# Fitting a nanobody to a mixed charged and nonpolar site on a helicase

This helicase surface posed a mixed chemical problem: aromatic and methionine side chains lay between an acidic loop and a stretch bearing arginines. A binder had to cover the greasy parts without burying charges that lacked a partner.

Target helicase: MDFGTRQVTIGGLVRAQLQHRLVRTGVQLNEYAKMLLAHRVFDEIVPVQELTVVSRNLQQLDLDAGATLPQIFDRAISHGLQLCSPITGPYLRLAYLTQGTSSDSVLSAGKSPVDSLTIASSALGDEEFPRGFYLRVVDGVPWLRGYRCDDTHGFSLDDTFIFQLS

Starting nanobody: QVQLQESGGGVVGPGGSLRLACAFSGRDISSILMAWFRQTPGEERDFVAAISRKRGRASYGDFVEGRFTITRDNAKNTVNLQMNFLKPEDTADYYCAALDPKFNADDFTYWGQGTQVTVSS

Computed backbone of the complex, before any changes:
Amino acid sequence: MDFGTRQVTIGGLVRAQLQHRLVRTGVQLNEYAKMLLAHRVFDEIVPVQELTVVSRNLQQLDLDAGATLPQIFDRAISHGLQLCSPITGPYLRLAYLTQGTSSDSVLSAGKSPVDSLTIASSALGDEEFPRGFYLRVVDGVPWLRGYRCDDTHGFSLDDTFIFQLS
Amino acid sequence: QVQLQESGGGVVGPGGSLRLACAFSGRDISSILMAWFRQTPGEERDFVAAISRKRGRASYGDFVEGRFTITRDNAKNTVNLQMNFLKPEDTADYYCAALDPKFNADDFTYWGQGTQVTVSS
Repeated sequence: MDFGTRQVTIGGLVRAQLQHRLVRTGVQLNEYAKMLLAHRVFDEIVPVQELTVVSRNLQQLDLDAGATLPQIFDRAISHGLQLCSPITGPYLRLAYLTQGTSSDSVLSAGKSPVDSLTIASSALGDEEFPRGFYLRVVDGVPWLRGYRCDDTHGFSLDDTFIFQLS
Repeated sequence: QVQLQESGGGVVGPGGSLRLACAFSGRDISSILMAWFRQTPGEERDFVAAISRKRGRASYGDFVEGRFTITRDNAKNTVNLQMNFLKPEDTADYYCAALDPKFNADDFTYWGQGTQVTVSS
């Protein structure tokens, strides 16, 4: 099965400390993750918070026929879930190293990668800026990756998102 | 087909300036997302700057600290990176990268061959 429900601690680190921990842990970054981490939202220390996060795929959100990102987020909110803070991805990556290795090794194919966990968060920029983070393990290597997505891209029923519980 | 060529690299003293250019062919530059990355030997590639297609919005790597400016020149079909107050830490190979934003990809698709910037004291 999958991620389930977890507590995660976010905040308390400046960008440099967060980046240092990612490197020490062996986490790999794609170019979009590097762009996201450069965003000014990481310039200041956010107070430490313990949050509860949960995974939902589209089937669990009653979106069996597929959906776009706005539809997925709206459905999750109607189910009482919240979007994660834009800073959540790096902290969750560091806290969740037991994610299973993906069943295939394709890093990018223009679609949601197999066995990925997409962090549901608000946008940091316009539609041309990376939309947010996703988590994947490929050949035993933990990745913190960024993706770009416009509001017309269709997700499929097995695509899994991470939300915050209230 | 999209092709990218960087120019403008060279050797300068600390505090100096350089202007990099990325010549773009195969499509109108106004339809393409453009970025600069840099890499020092033995290190991962770092994000330097990106400029959006529509509004010309720029974003910058954290180490830039207001010293670099990315601009688009539609008449010359180029993207430029003005680099001021250069430091020895800015020594790297600088790469231009591009992506057609109508494709939902999660990495840049086109890369130039790079231009070397050396800041020596």

All structures and effects here came from computation, not from experiment. Numbering runs sequentially along each chain, without an antibody scheme. Each step mutated the parent sequence, meaning the best nanobody up to that point.

## CDR1 beside the acidic loop

With L33W in the binder, the complex was predicted to form far less readily. Leu33 had only grazed the target's Glu128, whereas tryptophan pressed against that residue and Tyr32, Met35, Phe129, Pro130 and Arg148. The extra contact did not pay, perhaps because the indole crowded the interface.

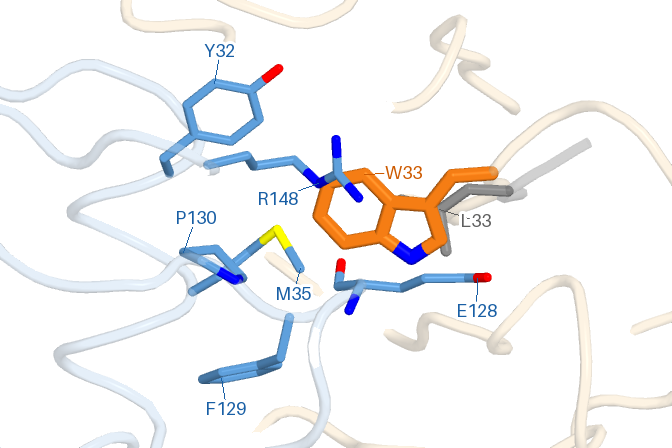
L33W near the target's Tyr32, Met35, Glu128 and Phe129, with the old side chain gray, the new one orange and target residues blue. Each close-up shows one of several predicted models, with close polar atoms joined by dashes; the text counts only contacts that most of the models share.

The predicted verdict on L33N was greatly reduced binding. No reliable pose emerged to inspect. With both a larger and a more polar residue faring badly, a medium aliphatic side chain seemed to suit this position.

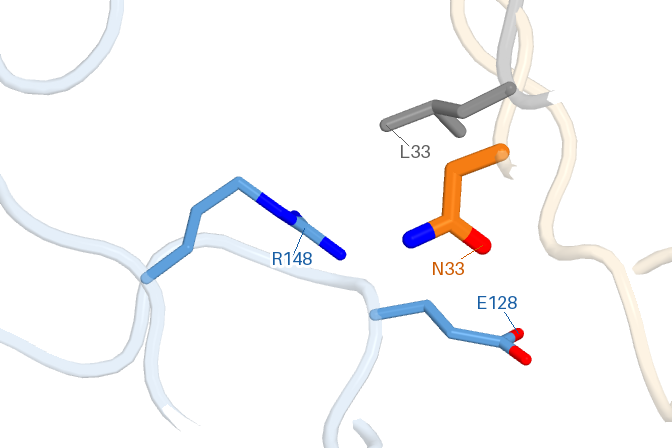
L33N with the target's Glu128 and Arg148.

## The CDR3 tip and the CDR2 face

In the K102Y/F103Y variant, the modelled interaction was greatly weakened. Position 102 merely brushed the target's Arg148 before and after. Tyr103, unlike the phenylalanine it replaced, settled against the target's Gly110, Lys111, Ser112, Tyr147, Cys149, His153 and Phe155, hydrogen bonding to Ser112. These added contacts did not explain the loss.

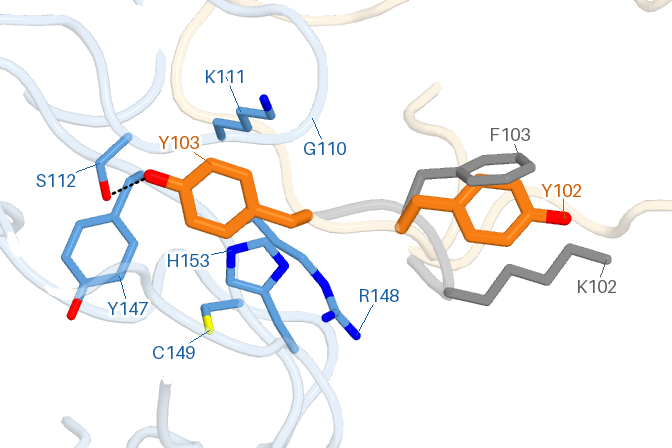
K102Y and F103Y, with the old binder laid onto the new pose, near the target's Ser112, Tyr147, Arg148 and His153.

As long as S52H was included, the binder was expected to fall far short of the parent sequence. Ser52 in CDR2 had rested against the target's Glu128, and histidine left the placement uncertain. The ring may simply have needed too much room.

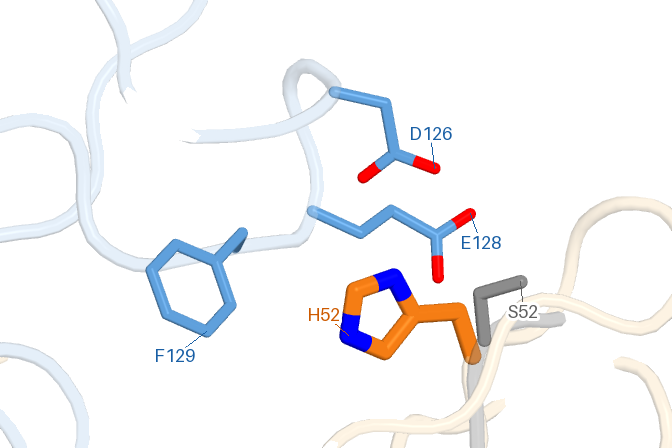
S52H with the target's Asp126, Glu128 and Phe129.

Introduced into CDR2, S59G gave a lower predicted affinity. Serine had packed against the target's Phe129, which glycine hardly reached. The binder's Ala50 picked up contact with that ring, but apparently not enough to compensate.

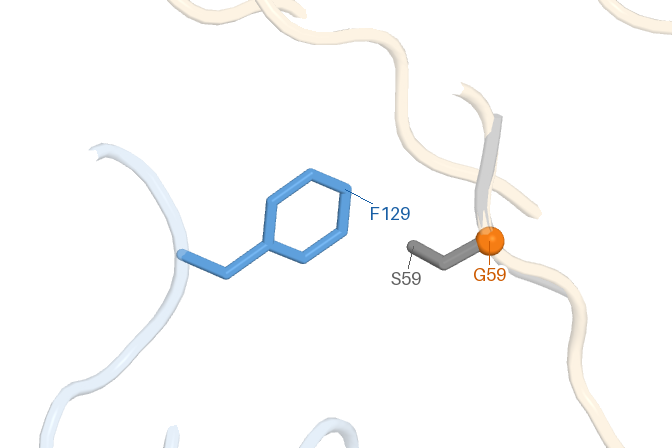
S59G with the target's Phe129.

## Charged positions in CDR3 and CDR2

Judged against the parent sequence, D107L conferred much poorer predicted binding. The CDR3 aspartate had formed a salt bridge with the target's Arg145, while leucine lay against Ser108 instead. Nonpolar contact was probably a poor substitute for a carboxylate in these polar surroundings.

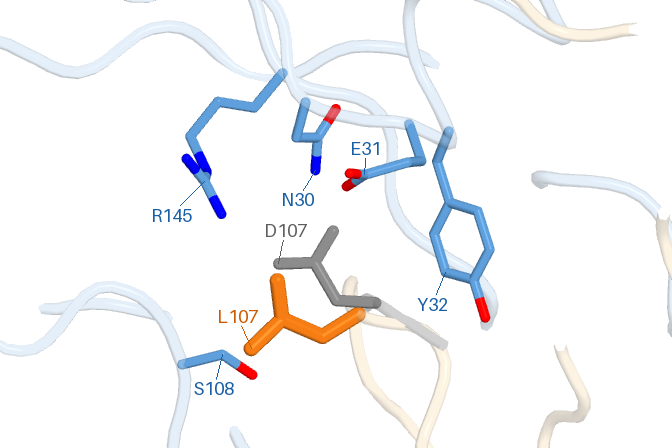
D107L with the target's Asn30, Glu31, Tyr32, Ser108 and Arg145.

With R53Y and R57S together in CDR2, the complex was predicted to form more readily, and this variant became the parent sequence. Tyr53 gave up the salt bridge to the target's Glu128 but kept the packing and backbone hydrogen bond. Position 57 went from skimming the target's Asp126 to skimming Phe129.

Elsewhere, the binder's Leu33 gained packing on Glu128 and its Phe37 on Met35, while its Ala105 backbone bonded to the target's Arg145. Better overall seating may have outweighed the lost ion pair, though neither mutation could be credited alone.

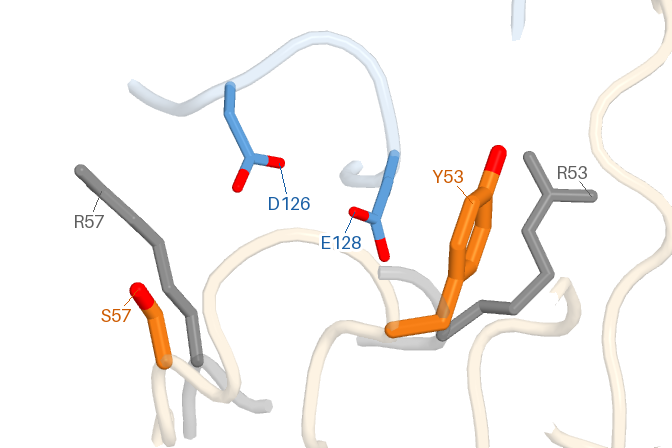
R53Y and R57S with the target's Asp126 and Glu128.

The computed verdict on A50D was sharply reduced binding. Ala50 in CDR2 had sat just within reach of the target's Met35 and Phe129. The variant had no trustworthy pose, but stripping water from a carboxylate beside those nonpolar groups would plausibly be costly.

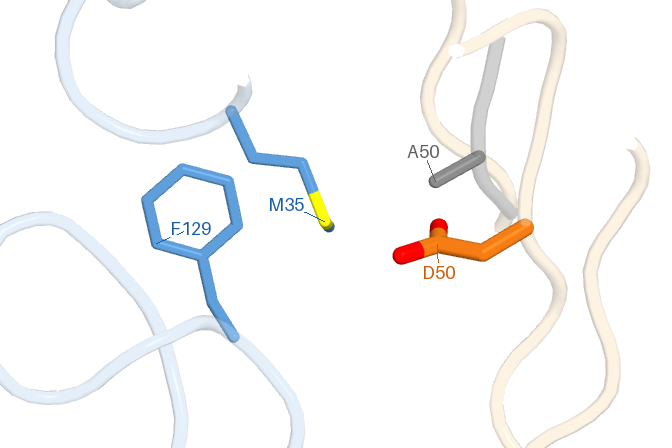
A50D with the target's Met35 and Phe129.

## Along CDR3, with a return to CDR2

In the K102Y variant, the predicted interaction was essentially preserved, and the parent sequence stayed. Tyrosine, like lysine, scarcely met the target's Arg148, and contacts shifted elsewhere without net benefit. This pointed to F103Y as the likelier problem in the earlier pair, although the background had since changed.

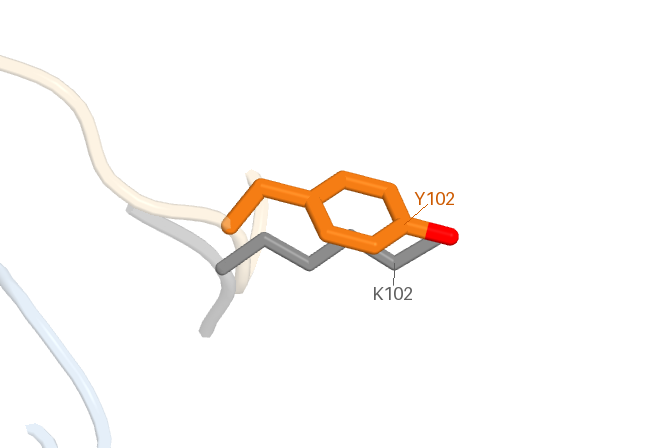
K102Y, with no target residue close enough to be drawn.

As long as N104K and A105T were included, the binder was expected to underperform the parent sequence badly. Asn104 had hydrogen bonded to the target's Tyr32 and paired backbones with Arg148, while Ala105 had packed on Pro113 and Tyr134. Thr105 took over the asparagine's bonds, and Lys104 moved against the target's Tyr147, Cys149, His153 and Phe155. The loop seemed to have slipped by one residue, putting a charge on a largely aromatic patch.

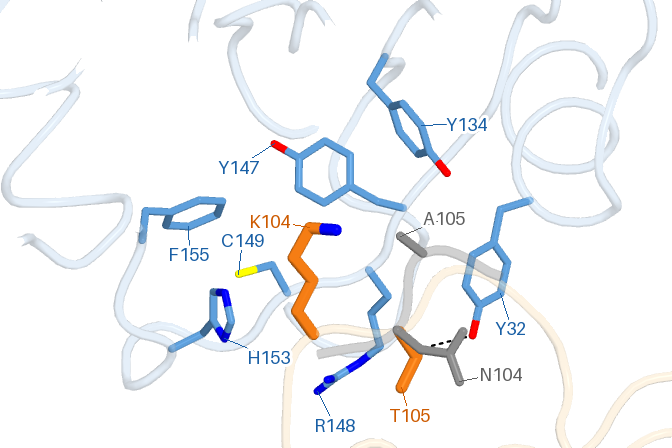
N104K and A105T with the target's Tyr32, Tyr134, Tyr147, Arg148 and Phe155.

Introduced together, S52K and P101A gave a severely compromised predicted affinity. Ser52 had contacted the target's Glu128, and the Pro101 backbone in CDR3 had bonded to Arg148. No dependable pose resulted, so crowding in CDR2 could not be separated from a looser CDR3.

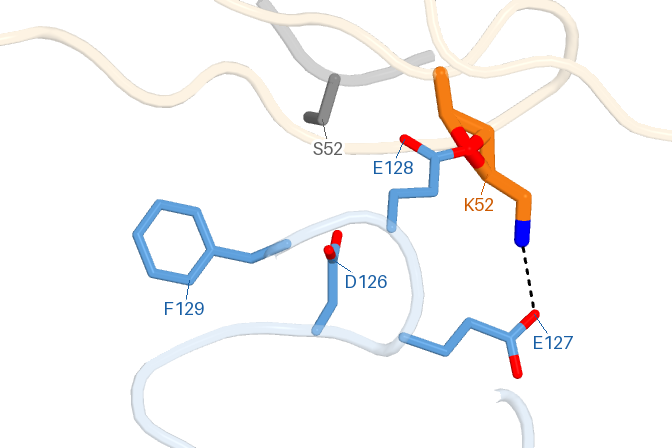
S52K with the target's Asp126, Glu127, Glu128 and Phe129.

Judged against the parent sequence, D107Y conferred greatly diminished modelled binding. Tyrosine kept the backbone hydrogen bond to the target's Tyr32 and added packing on Ser108 and Gly110. However, the binder's Phe103 lost contact with the target's Gly110 and Tyr147. As with leucine, a bulkier, uncharged residue seemed a poor fit here.

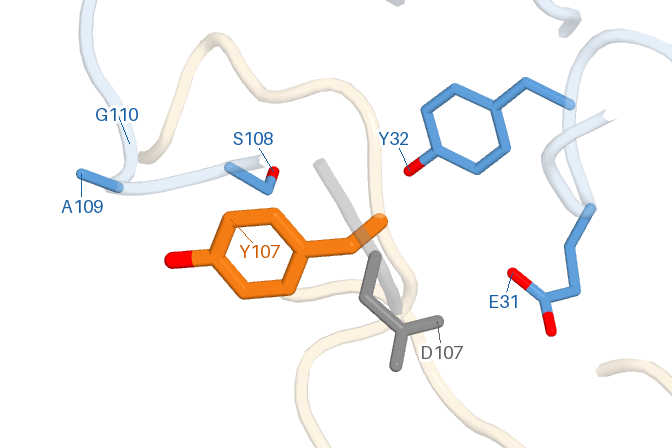
D107Y with the target's Glu31, Tyr32, Ser108 and Gly110.

With N104E, the complex was predicted to form less readily. Asparagine's links to the target's Tyr32 and Arg148 gave way to backbone bonds with Gly110 and Lys111, and the binder's Phe103 lost its packing on those two residues. Both long, charged replacements at 104 had thus coincided with a rearranged loop.

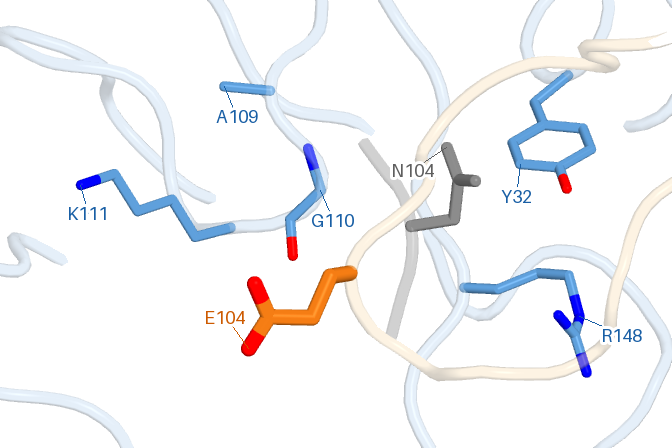
N104E with the target's Tyr32, Gly110, Lys111 and Arg148.

## The helical patch and the loops around it

The predicted verdict on F108L was improved binding, and it joined R53Y and R57S in the parent sequence. This CDR3 position still packed on the target's Glu31 and Tyr32 but released Met35. The binder's Arg55 gained a salt bridge to Glu127, its Ser57 a hydrogen bond to Asp126, and its Asp107 one to the Glu31 backbone. Some CDR2 packing was lost, but the smaller side chain may have let the nanobody settle better.

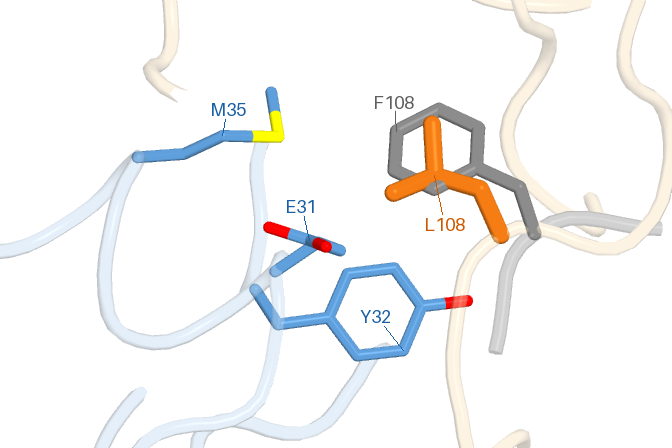
F108L with the target's Glu31, Tyr32 and Met35.

In the S52Y/Y53F variant, the computed interaction was much weakened. Tyr52 packed on the target's Glu128 and Phe129 but lost serine's hydrogen bond to Asp126, while Phe53 kept its backbone bond to Glu128. The binder's Leu33, Phe37 and Glu44 also lost contacts. Given the histidine result, bulk at 52 was the likelier cause.

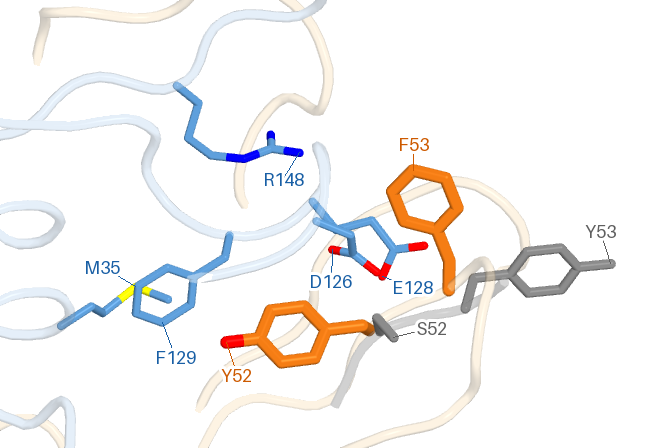
S52Y and Y53F with the target's Met35, Asp126, Glu128 and Phe129.

As long as S52R and S59K were included, the binder was expected to trail the parent sequence by a wide margin. Ser52 had engaged the target's Asp126 and Glu128, and Ser59 had lightly touched Phe129. The variant could not be placed with confidence. Positive charge near an acidic loop was no guarantee, perhaps because these long side chains did not fit.

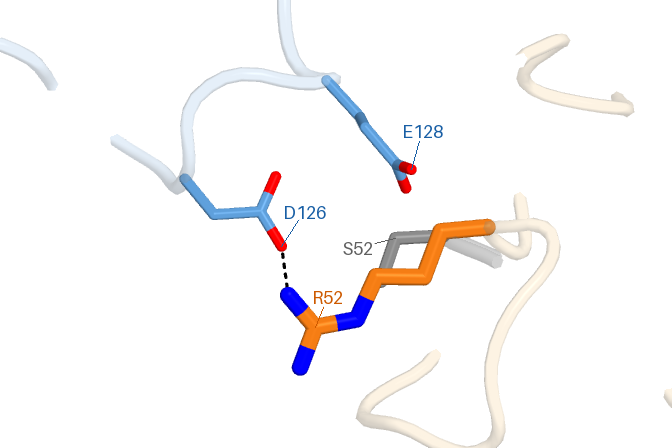
S52R with the target's Asp126 and Glu128.

Introduced into CDR3, L99I and D106K gave a far lower predicted affinity. Leu99 had covered the target's Tyr32, Met35 and Pro130, whereas isoleucine kept only Tyr32. Asp106 had formed a salt bridge with the target's Arg145 and backbone bonds to Asn30 and Arg145, whereas lysine just grazed Ser108. Charge reversal was an obvious suspect, though the lost packing could also have mattered.

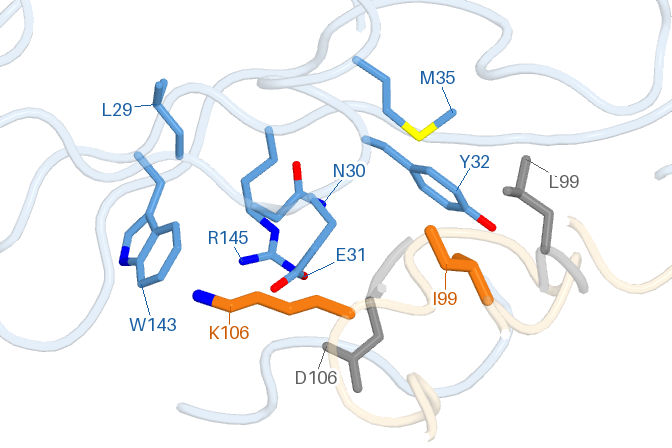
L99I and D106K with the target's Asn30, Tyr32, Met35 and Arg145.

Judged against the parent sequence, S57L conferred no appreciable change in predicted binding and was not kept. Leucine traded serine's hydrogen bond to the target's Asp126 for packing on that residue, and the binder's Arg55 lost its salt bridge to Glu127. Those polar contacts therefore appeared replaceable.

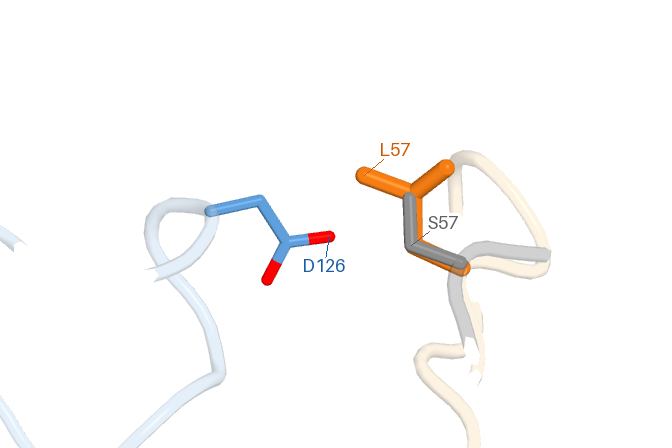
S57L with the target's Asp126.

## The whole interface

The best design carried R53Y, R57S and F108L. It had a confidently modelled interface and was predicted to bind far better than the starting nanobody.

Final nanobody: QVQLQESGGGVVGPGGSLRLACAFSGRDISSILMAWFRQTPGEERDFVAAISYKRGSASYGDFVEGRFTITRDNAKNTVNLQMNFLKPEDTADYYCAALDPKFNADDLTYWGQGTQVTVSS

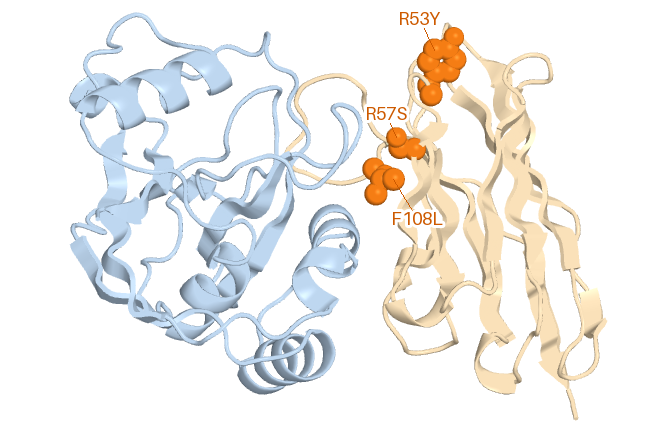
The final complex, with the target pale blue, the binder pale orange and side chains that differ from the start as orange spheres.

On the target's helical patch around Glu31, Tyr32 and Met35, the predictions favored moderate nonpolar packing from the binder's Leu99 and Leu108. Framework residues Phe37, Phe47 and Trp111 extended that packing, while the binder's Glu44, Arg45 and Asp62 paired with the target's Lys34, Glu31 and Arg15, respectively. These framework positions were never varied.

In CDR3, they favored Phe103 against the target's His153 and Phe155, compact Asn104 and Ala105 making backbone bonds, and aspartates at 106 and 107, with Asp106 facing the target's Arg145. Along the target's acidic loop, they favored Leu33, small residues at 50 and 52, serine over glycine at 59, and Tyr53 with Ser57 over the original arginines. Binder positions 57 and 102 tolerated some variation.

The changes to avoid, by these predictions, were bulk at binder positions 33 and 52, asparagine at 33, a carboxylate at 50, long charged side chains at 104, and large uncharged replacements for Asp107. Added contact was repeatedly a poorer guide than a side chain that fitted its space.